# Editing a nanobody against an actinomycete acyl carrier protein

The site on this acyl carrier protein from Actinomycetes poses a problem of mixed chemistry. Its largely helical surface interleaves exposed hydrocarbon with several acids and an arginine, so a binder must cover greasy patches without burying an unpaired charge.

Target sequence: MSVPVRPQHEAHLEVTVSIPDIDVPLRDDIRAVVADILEIDAADIGWTTGFRGEHGADSLTAIEILSALERRFGITIDQDLLSTMTDLSNTYAVIVEAVGKR

Starting nanobody: QVQLQESGGGLVQAGGSLRLSCAVSGISISNGNMYWYRQAPGKQRELVAIITERGLTGYADSAKGRFTISRDNTKNTVYLQMDNLKPEDTAVYYCNAKHRGRRYWGQGTQVTVSS

Numbering runs sequentially along each chain, not by an antibody scheme. All structures and binding outcomes here are computed predictions, with no affinity measurements behind them.

Initially, the binder's CDR1 hydrogen-bonds through N33 to target S67 and through Y35 to target E64. In CDR2, I50, T52 and L56 rest on target I63, S67 and Q79 respectively, while E53 pairs with target R71 and R54 with target E70. Framework L47 covers target L60, and R103 in CDR3 pairs with target E64.

Each design edits the reference, the best binder so far, and is compared with it.

## N31->V + I50->R + Y59->R

This design comes out far behind in the prediction, with no reliable pose. N31 in CDR1 and Y59 in CDR2 only graze the target, but I50 lies against target I63. Putting a charge on that hydrocarbon is a plausible cost, though the edits cannot be separated.

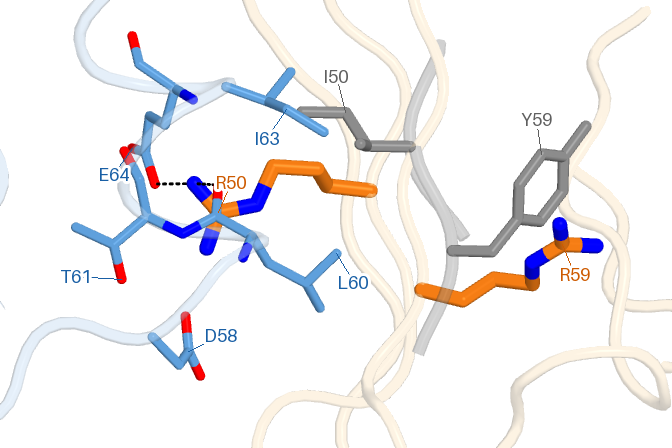
I50->R and Y59->R near target L60, I63 and E64, with old side chains gray, new ones orange and target residues blue. Throughout, dashed lines are the polar contacts of just the one model drawn; the text follows the consensus of the predictions, so the two can differ.

## Y59->I

The prediction puts this design ahead, making it the reference. Isoleucine only brushes target S59 and L60, as tyrosine did, but binder L56 gains contact with target I63. The benefit may be indirect, through how CDR2 settles.

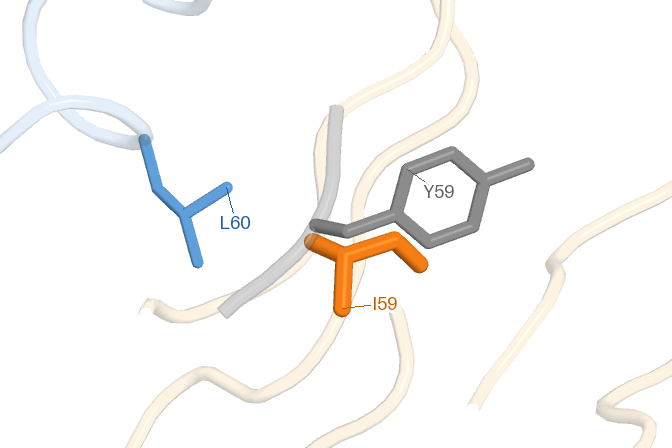
Y59->I beside target L60.

## N33->L + L56->V + G58->S

These edits fall far behind in the prediction and yield no dependable complex. Leucine cannot reproduce N33's side-chain hydrogen bond to target S67, valine has less reach toward target I63 and Q79, and serine adds bulk to CDR2 near target L60. Any could contribute.

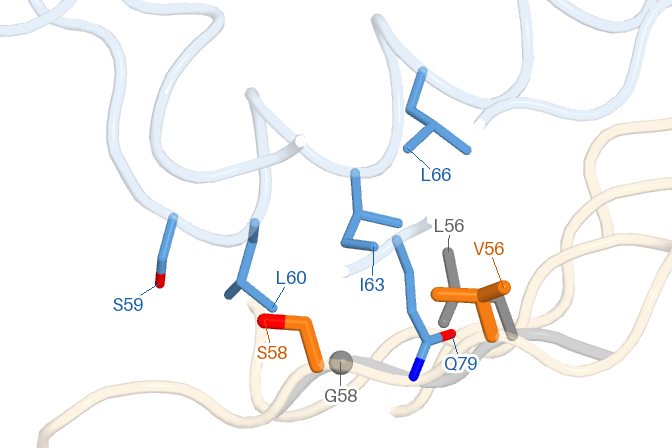
L56->V and G58->S near target L60, I63 and Q79.

## L56->M

Methionine comes out about level in the prediction, so leucine stays. The flexible chain keeps target I63 and Q79 and also reaches target L66, with no evident gain from the extra contact.

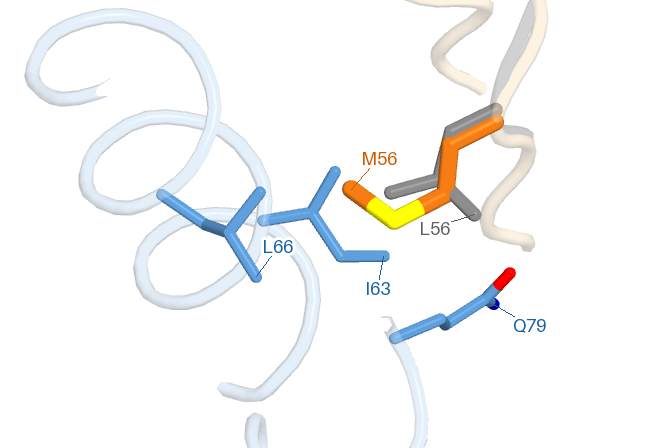
L56->M among target I63, L66 and Q79.

## R54->G

This single edit lands far behind in the prediction. R54 lies against target E70 and T76, forms a salt bridge with E70 and hydrogen-bonds to the backbone of target I77. Glycine keeps no lasting contact, suggesting that the arginine anchors CDR2.

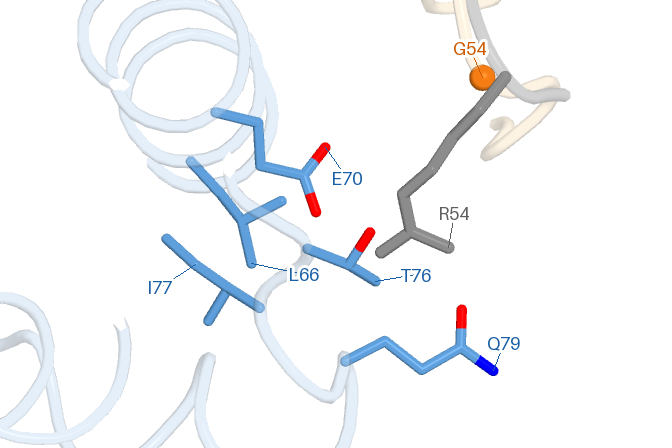
R54->G near target E70, T76 and I77.

## E53->P + L56->M + K98->R

The combination is far behind in the prediction. In CDR3, K98 only skims target D36 and I37, whereas R98 forms salt bridges with target D36 and E64. However, P53 gives up the pairing with target R71, M56 trades target I63 for L66, and binder R54 leaves target T76. The CDR2 losses may outweigh the new charge pairs.

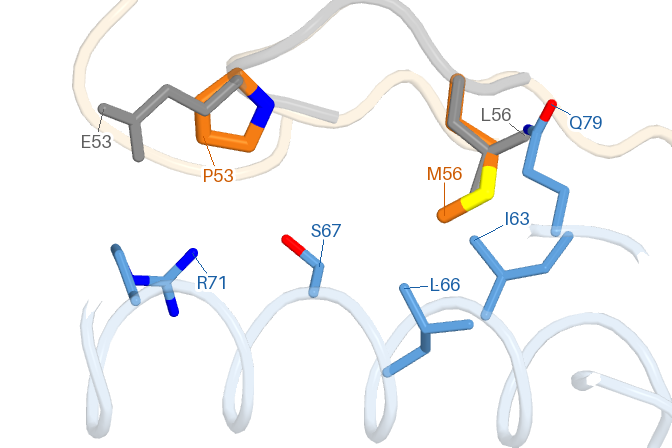
L56->M and E53->P near target I63, L66, R71 and Q79.

## G32->A + E53->P + K98->R

Here the prediction places the design behind. Position 32 in CDR1 makes no sustained contact as either residue. R98 again pairs with target D36 and E64, while P53 loses target R71 and merely grazes target S67.

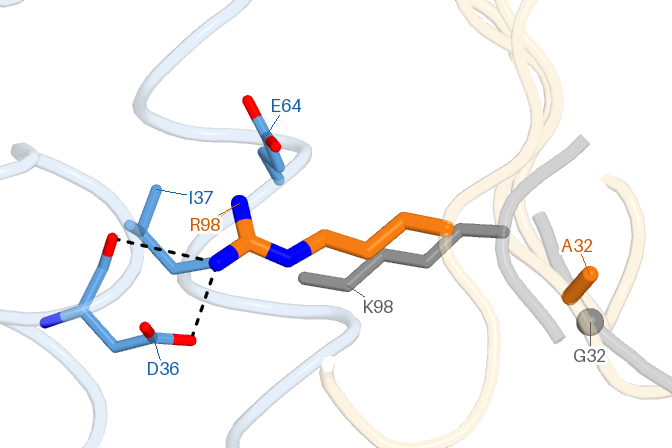
K98->R and G32->A, with target D36, I37 and E64.

## I29->V + E53->P + L56->M

This set also comes out behind in the prediction. Position 29 in CDR1 stays off the interface, M56 exchanges target I63 for L66, and P53 barely reaches target R71. Weakened contact with R71 recurs and may matter, but proline is never tested alone.

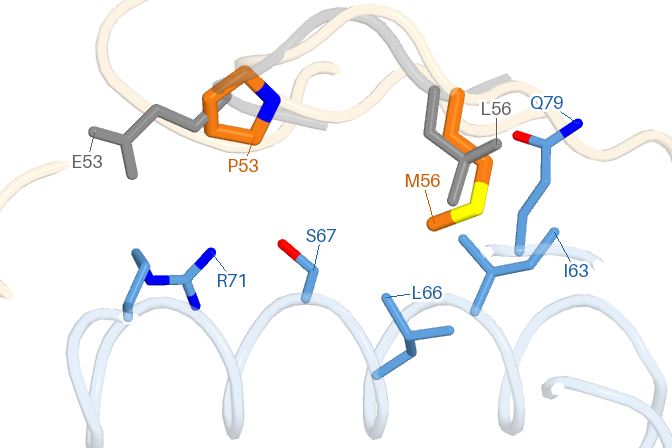
L56->M and E53->P beside target L66, S67, R71 and Q79.

## I50->M + T57->F + R103->S

The prediction leaves this design far behind. M50 adds target L60 to isoleucine's contacts with target I63 and E64, while CDR2 position 57 remains marginal. S103 abandons the salt bridge to target E64. Binder Y35 also loses its hydrogen bond to that acid, and binder T52 and R54 slip off target S67 and T76. Leaving E64 without polar partners is probably costly.

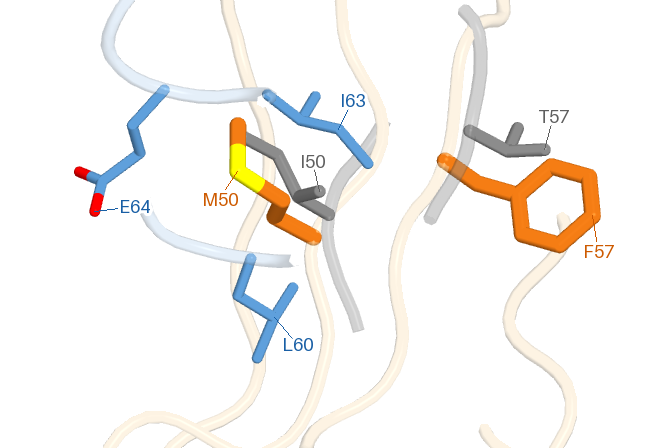
I50->M and T57->F near target L60, I63 and E64.

## N33->S + I50->L + L56->T

Although modest chemically, these edits come out far behind in the prediction. The shorter S33 loses the hydrogen bond to target S67, and L50 shifts from target E64 toward L60. T56 hydrogen-bonds to target Q79 but no longer covers target I63, and binder R54 loses target T76. The new bond apparently cannot offset the losses.

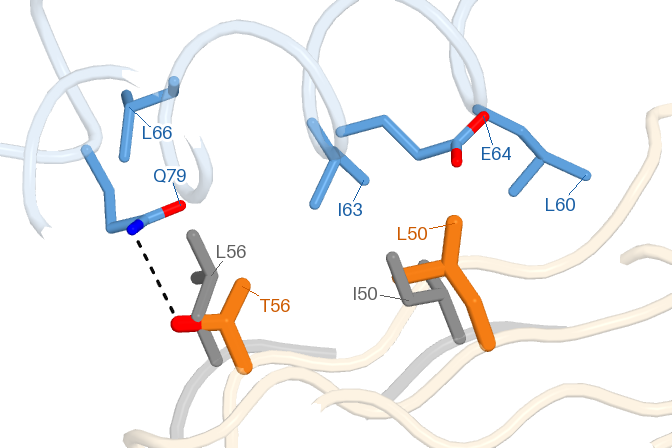
I50->L and L56->T near target L60, I63, E64 and Q79.

## G32->A + Y35->M + K98->R

This design moves ahead in the prediction, and all its edits enter the reference. A32 stays clear of the target. M35 still lies against target E64, without tyrosine's hydrogen bond, and R98 pairs with target D36 while resting on I37. Binder E53 packs more closely on target R71, and binder R103 gains a bridge to target E39, although binder R100 approaches the like-charged R71. Better pairing with the acids may help, but no edit earns individual credit.

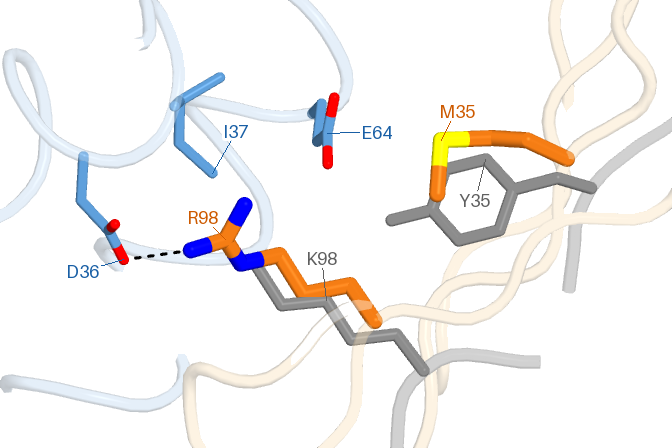
K98->R and Y35->M beside target D36, I37 and E64.

## R54->Y

Tyrosine drops far behind in the prediction. It only skims target S67, E70 and R71, losing both the salt bridge to E70 and the hydrogen bond to target I77's backbone. Bulk appears to be no substitute for arginine's charged, hydrogen-bonding tip.

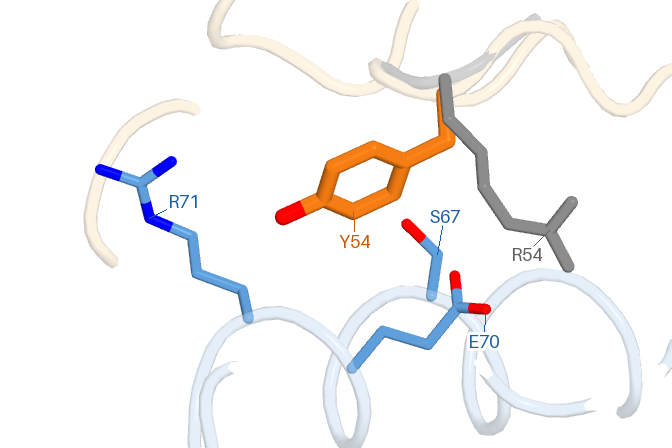
R54->Y near target S67, E70 and R71, with the old binder laid onto the new pose.

## I50->E + R54->D + R103->I

These changes put the design far behind in the prediction, without a credible pose. E50 would bring charge to target L60 and I63, D54 would face the like-charged target E70, and I103 cannot pair with target E39 or E64. Each looks unfavorable, though their shares are unknown.

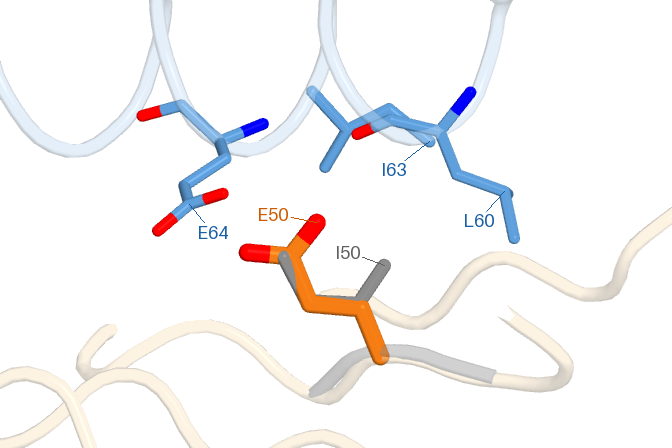
I50->E near target L60, I63 and E64, with the variant laid onto the earlier design's pose.

## R98->V

Valine comes out behind in the prediction. Short and neutral, it loses target D36 and I37 and only brushes target E64. Binder E53's packing on target R71 and binder R103's bridge to target E39 also go. Position 98 seems to benefit from length and positive charge.

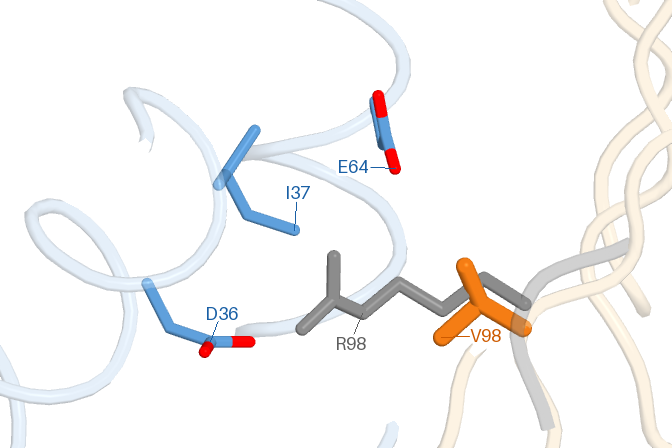
R98->V near target D36, I37 and E64.

## N33->D + E53->P + G58->D

In the prediction this design pulls ahead, and it becomes the reference. D33 preserves the hydrogen bond to target S67. P53 cannot form a salt bridge, but here it does pack against target R71. Where glycine scarcely made contact, D58 hydrogen-bonds to target S59 and lies against target L60 and I63. Binder R100's close approach to R71 disappears, as does binder R103's bridge to target E39. The added contacts and reduced repulsion could both help, and proline's value appears to depend on the accompanying residues.

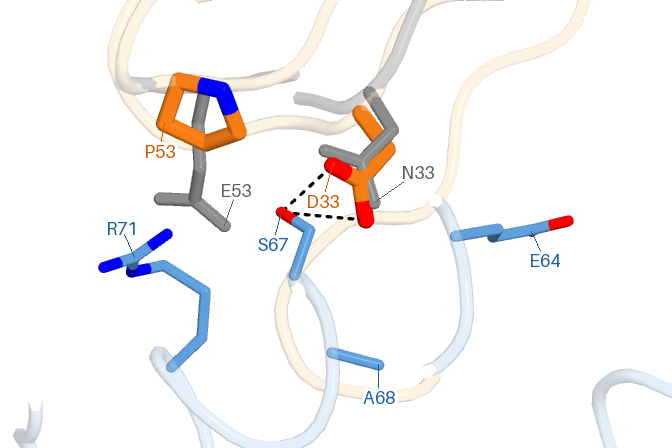
N33->D and E53->P near target S67 and R71.

## N31->Q + L56->F + R98->S

The design trails far behind in the prediction. Q31 remains marginal at target R71, and F56 rests on target Q79 as leucine does. S98 loses target D36 and I37, echoing valine, while binder R54 leaves target T76 and binder D58 loses its bond to target S59.

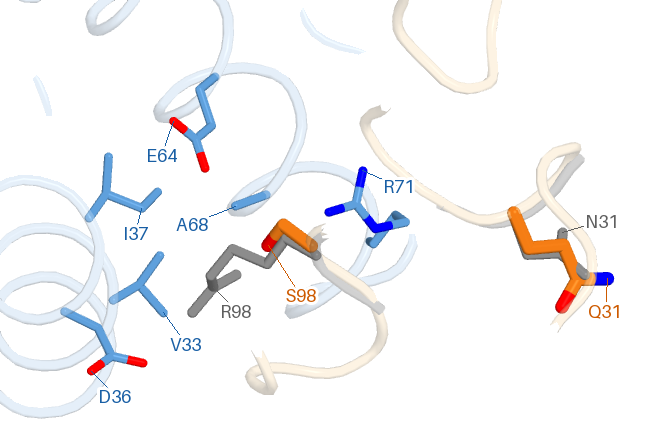
R98->S and N31->Q, with target D36, I37, E64 and R71.

## R98->K

The prediction finds little difference, and the reference keeps arginine. Lysine gives up the packing on target I37 but now maintains the salt bridge to target D36. Read alongside valine, this suggests that charge reaching D36 matters more than covering I37.

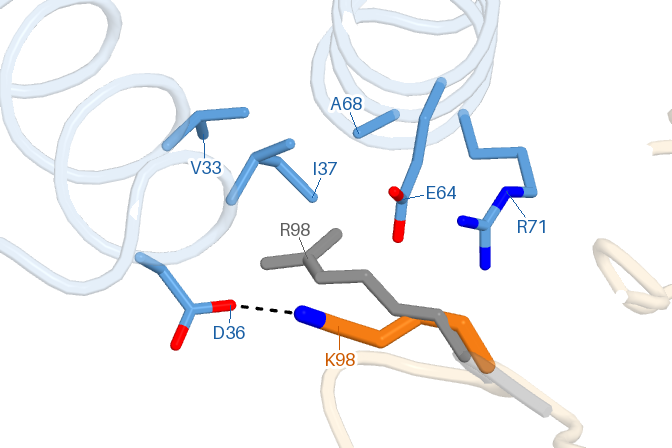
R98->K near target D36 and I37.

## P53->L + R54->K + I59->F

This combination comes out far behind in the prediction. L53 still contacts target R71, and F59 remains peripheral to target L60. K54 keeps the salt bridge to target E70 but loses the packing on E70 and T76 and the bond to target I77. Binder L56 regains target I63, while binder I50 leaves target L60. Charge alone may be insufficient at 54, though the other edits cloud that inference.

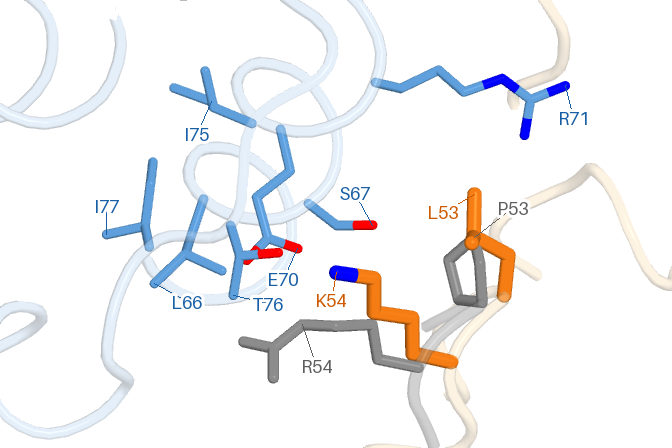
R54->K and P53->L near target E70, R71, T76 and I77.

## D33->S + T52->D + L56->F

With these edits the design is far behind in the prediction, and no trustworthy pose emerges. Serine shortens the hydrogen-bond partner of target S67, aspartate puts charge where T52 rests on that residue, and phenylalanine adds bulk beside target Q79. The cause remains unresolved.

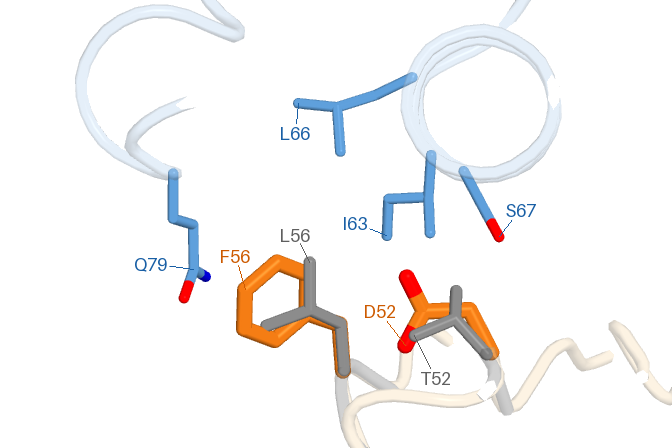
T52->D and L56->F near target I63, S67 and Q79.

## What the predictions favor

The best design overall carries G32->A + N33->D + Y35->M + E53->P + G58->D + Y59->I + K98->R. It comes out far ahead of the start in the prediction, with a confidently modelled interface.

Final nanobody: QVQLQESGGGLVQAGGSLRLSCAVSGISISNADMMWYRQAPGKQRELVAIITPRGLTDIADSAKGRFTISRDNTKNTVYLQMDNLKPEDTAVYYCNARHRGRRYWGQGTQVTVSS

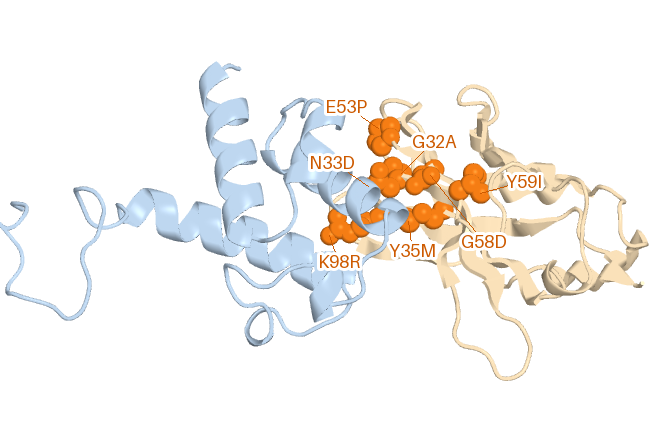
The final complex, with the target pale blue, the binder pale orange and side chains that differ from the start as orange spheres.

The predictions most clearly favor arginine at binder position 54, reaching target E70 and the backbone of I77, and a long positive side chain at 98 that pairs with target D36. The best design also meets target E64 with binder R103 and M35, and target E39 with framework R45.

Between these charges, the favored binder covers target L60 and I63 with L47 and I50, and target Q79 with leucine or methionine at 56. Asparagine or aspartate at 33 hydrogen-bonds to target S67 beside T52, and D58 bonds to target S59. Glutamate or, in a suitable setting, proline at 53 meets target R71. At the edge, isoleucine is preferred to tyrosine at 59.

The predictions argue against replacing R54 or making 98 short and neutral. Charge at 50 or 52, serine or leucine at 33, and loss of R103 also look risky, though that evidence comes only from combined edits.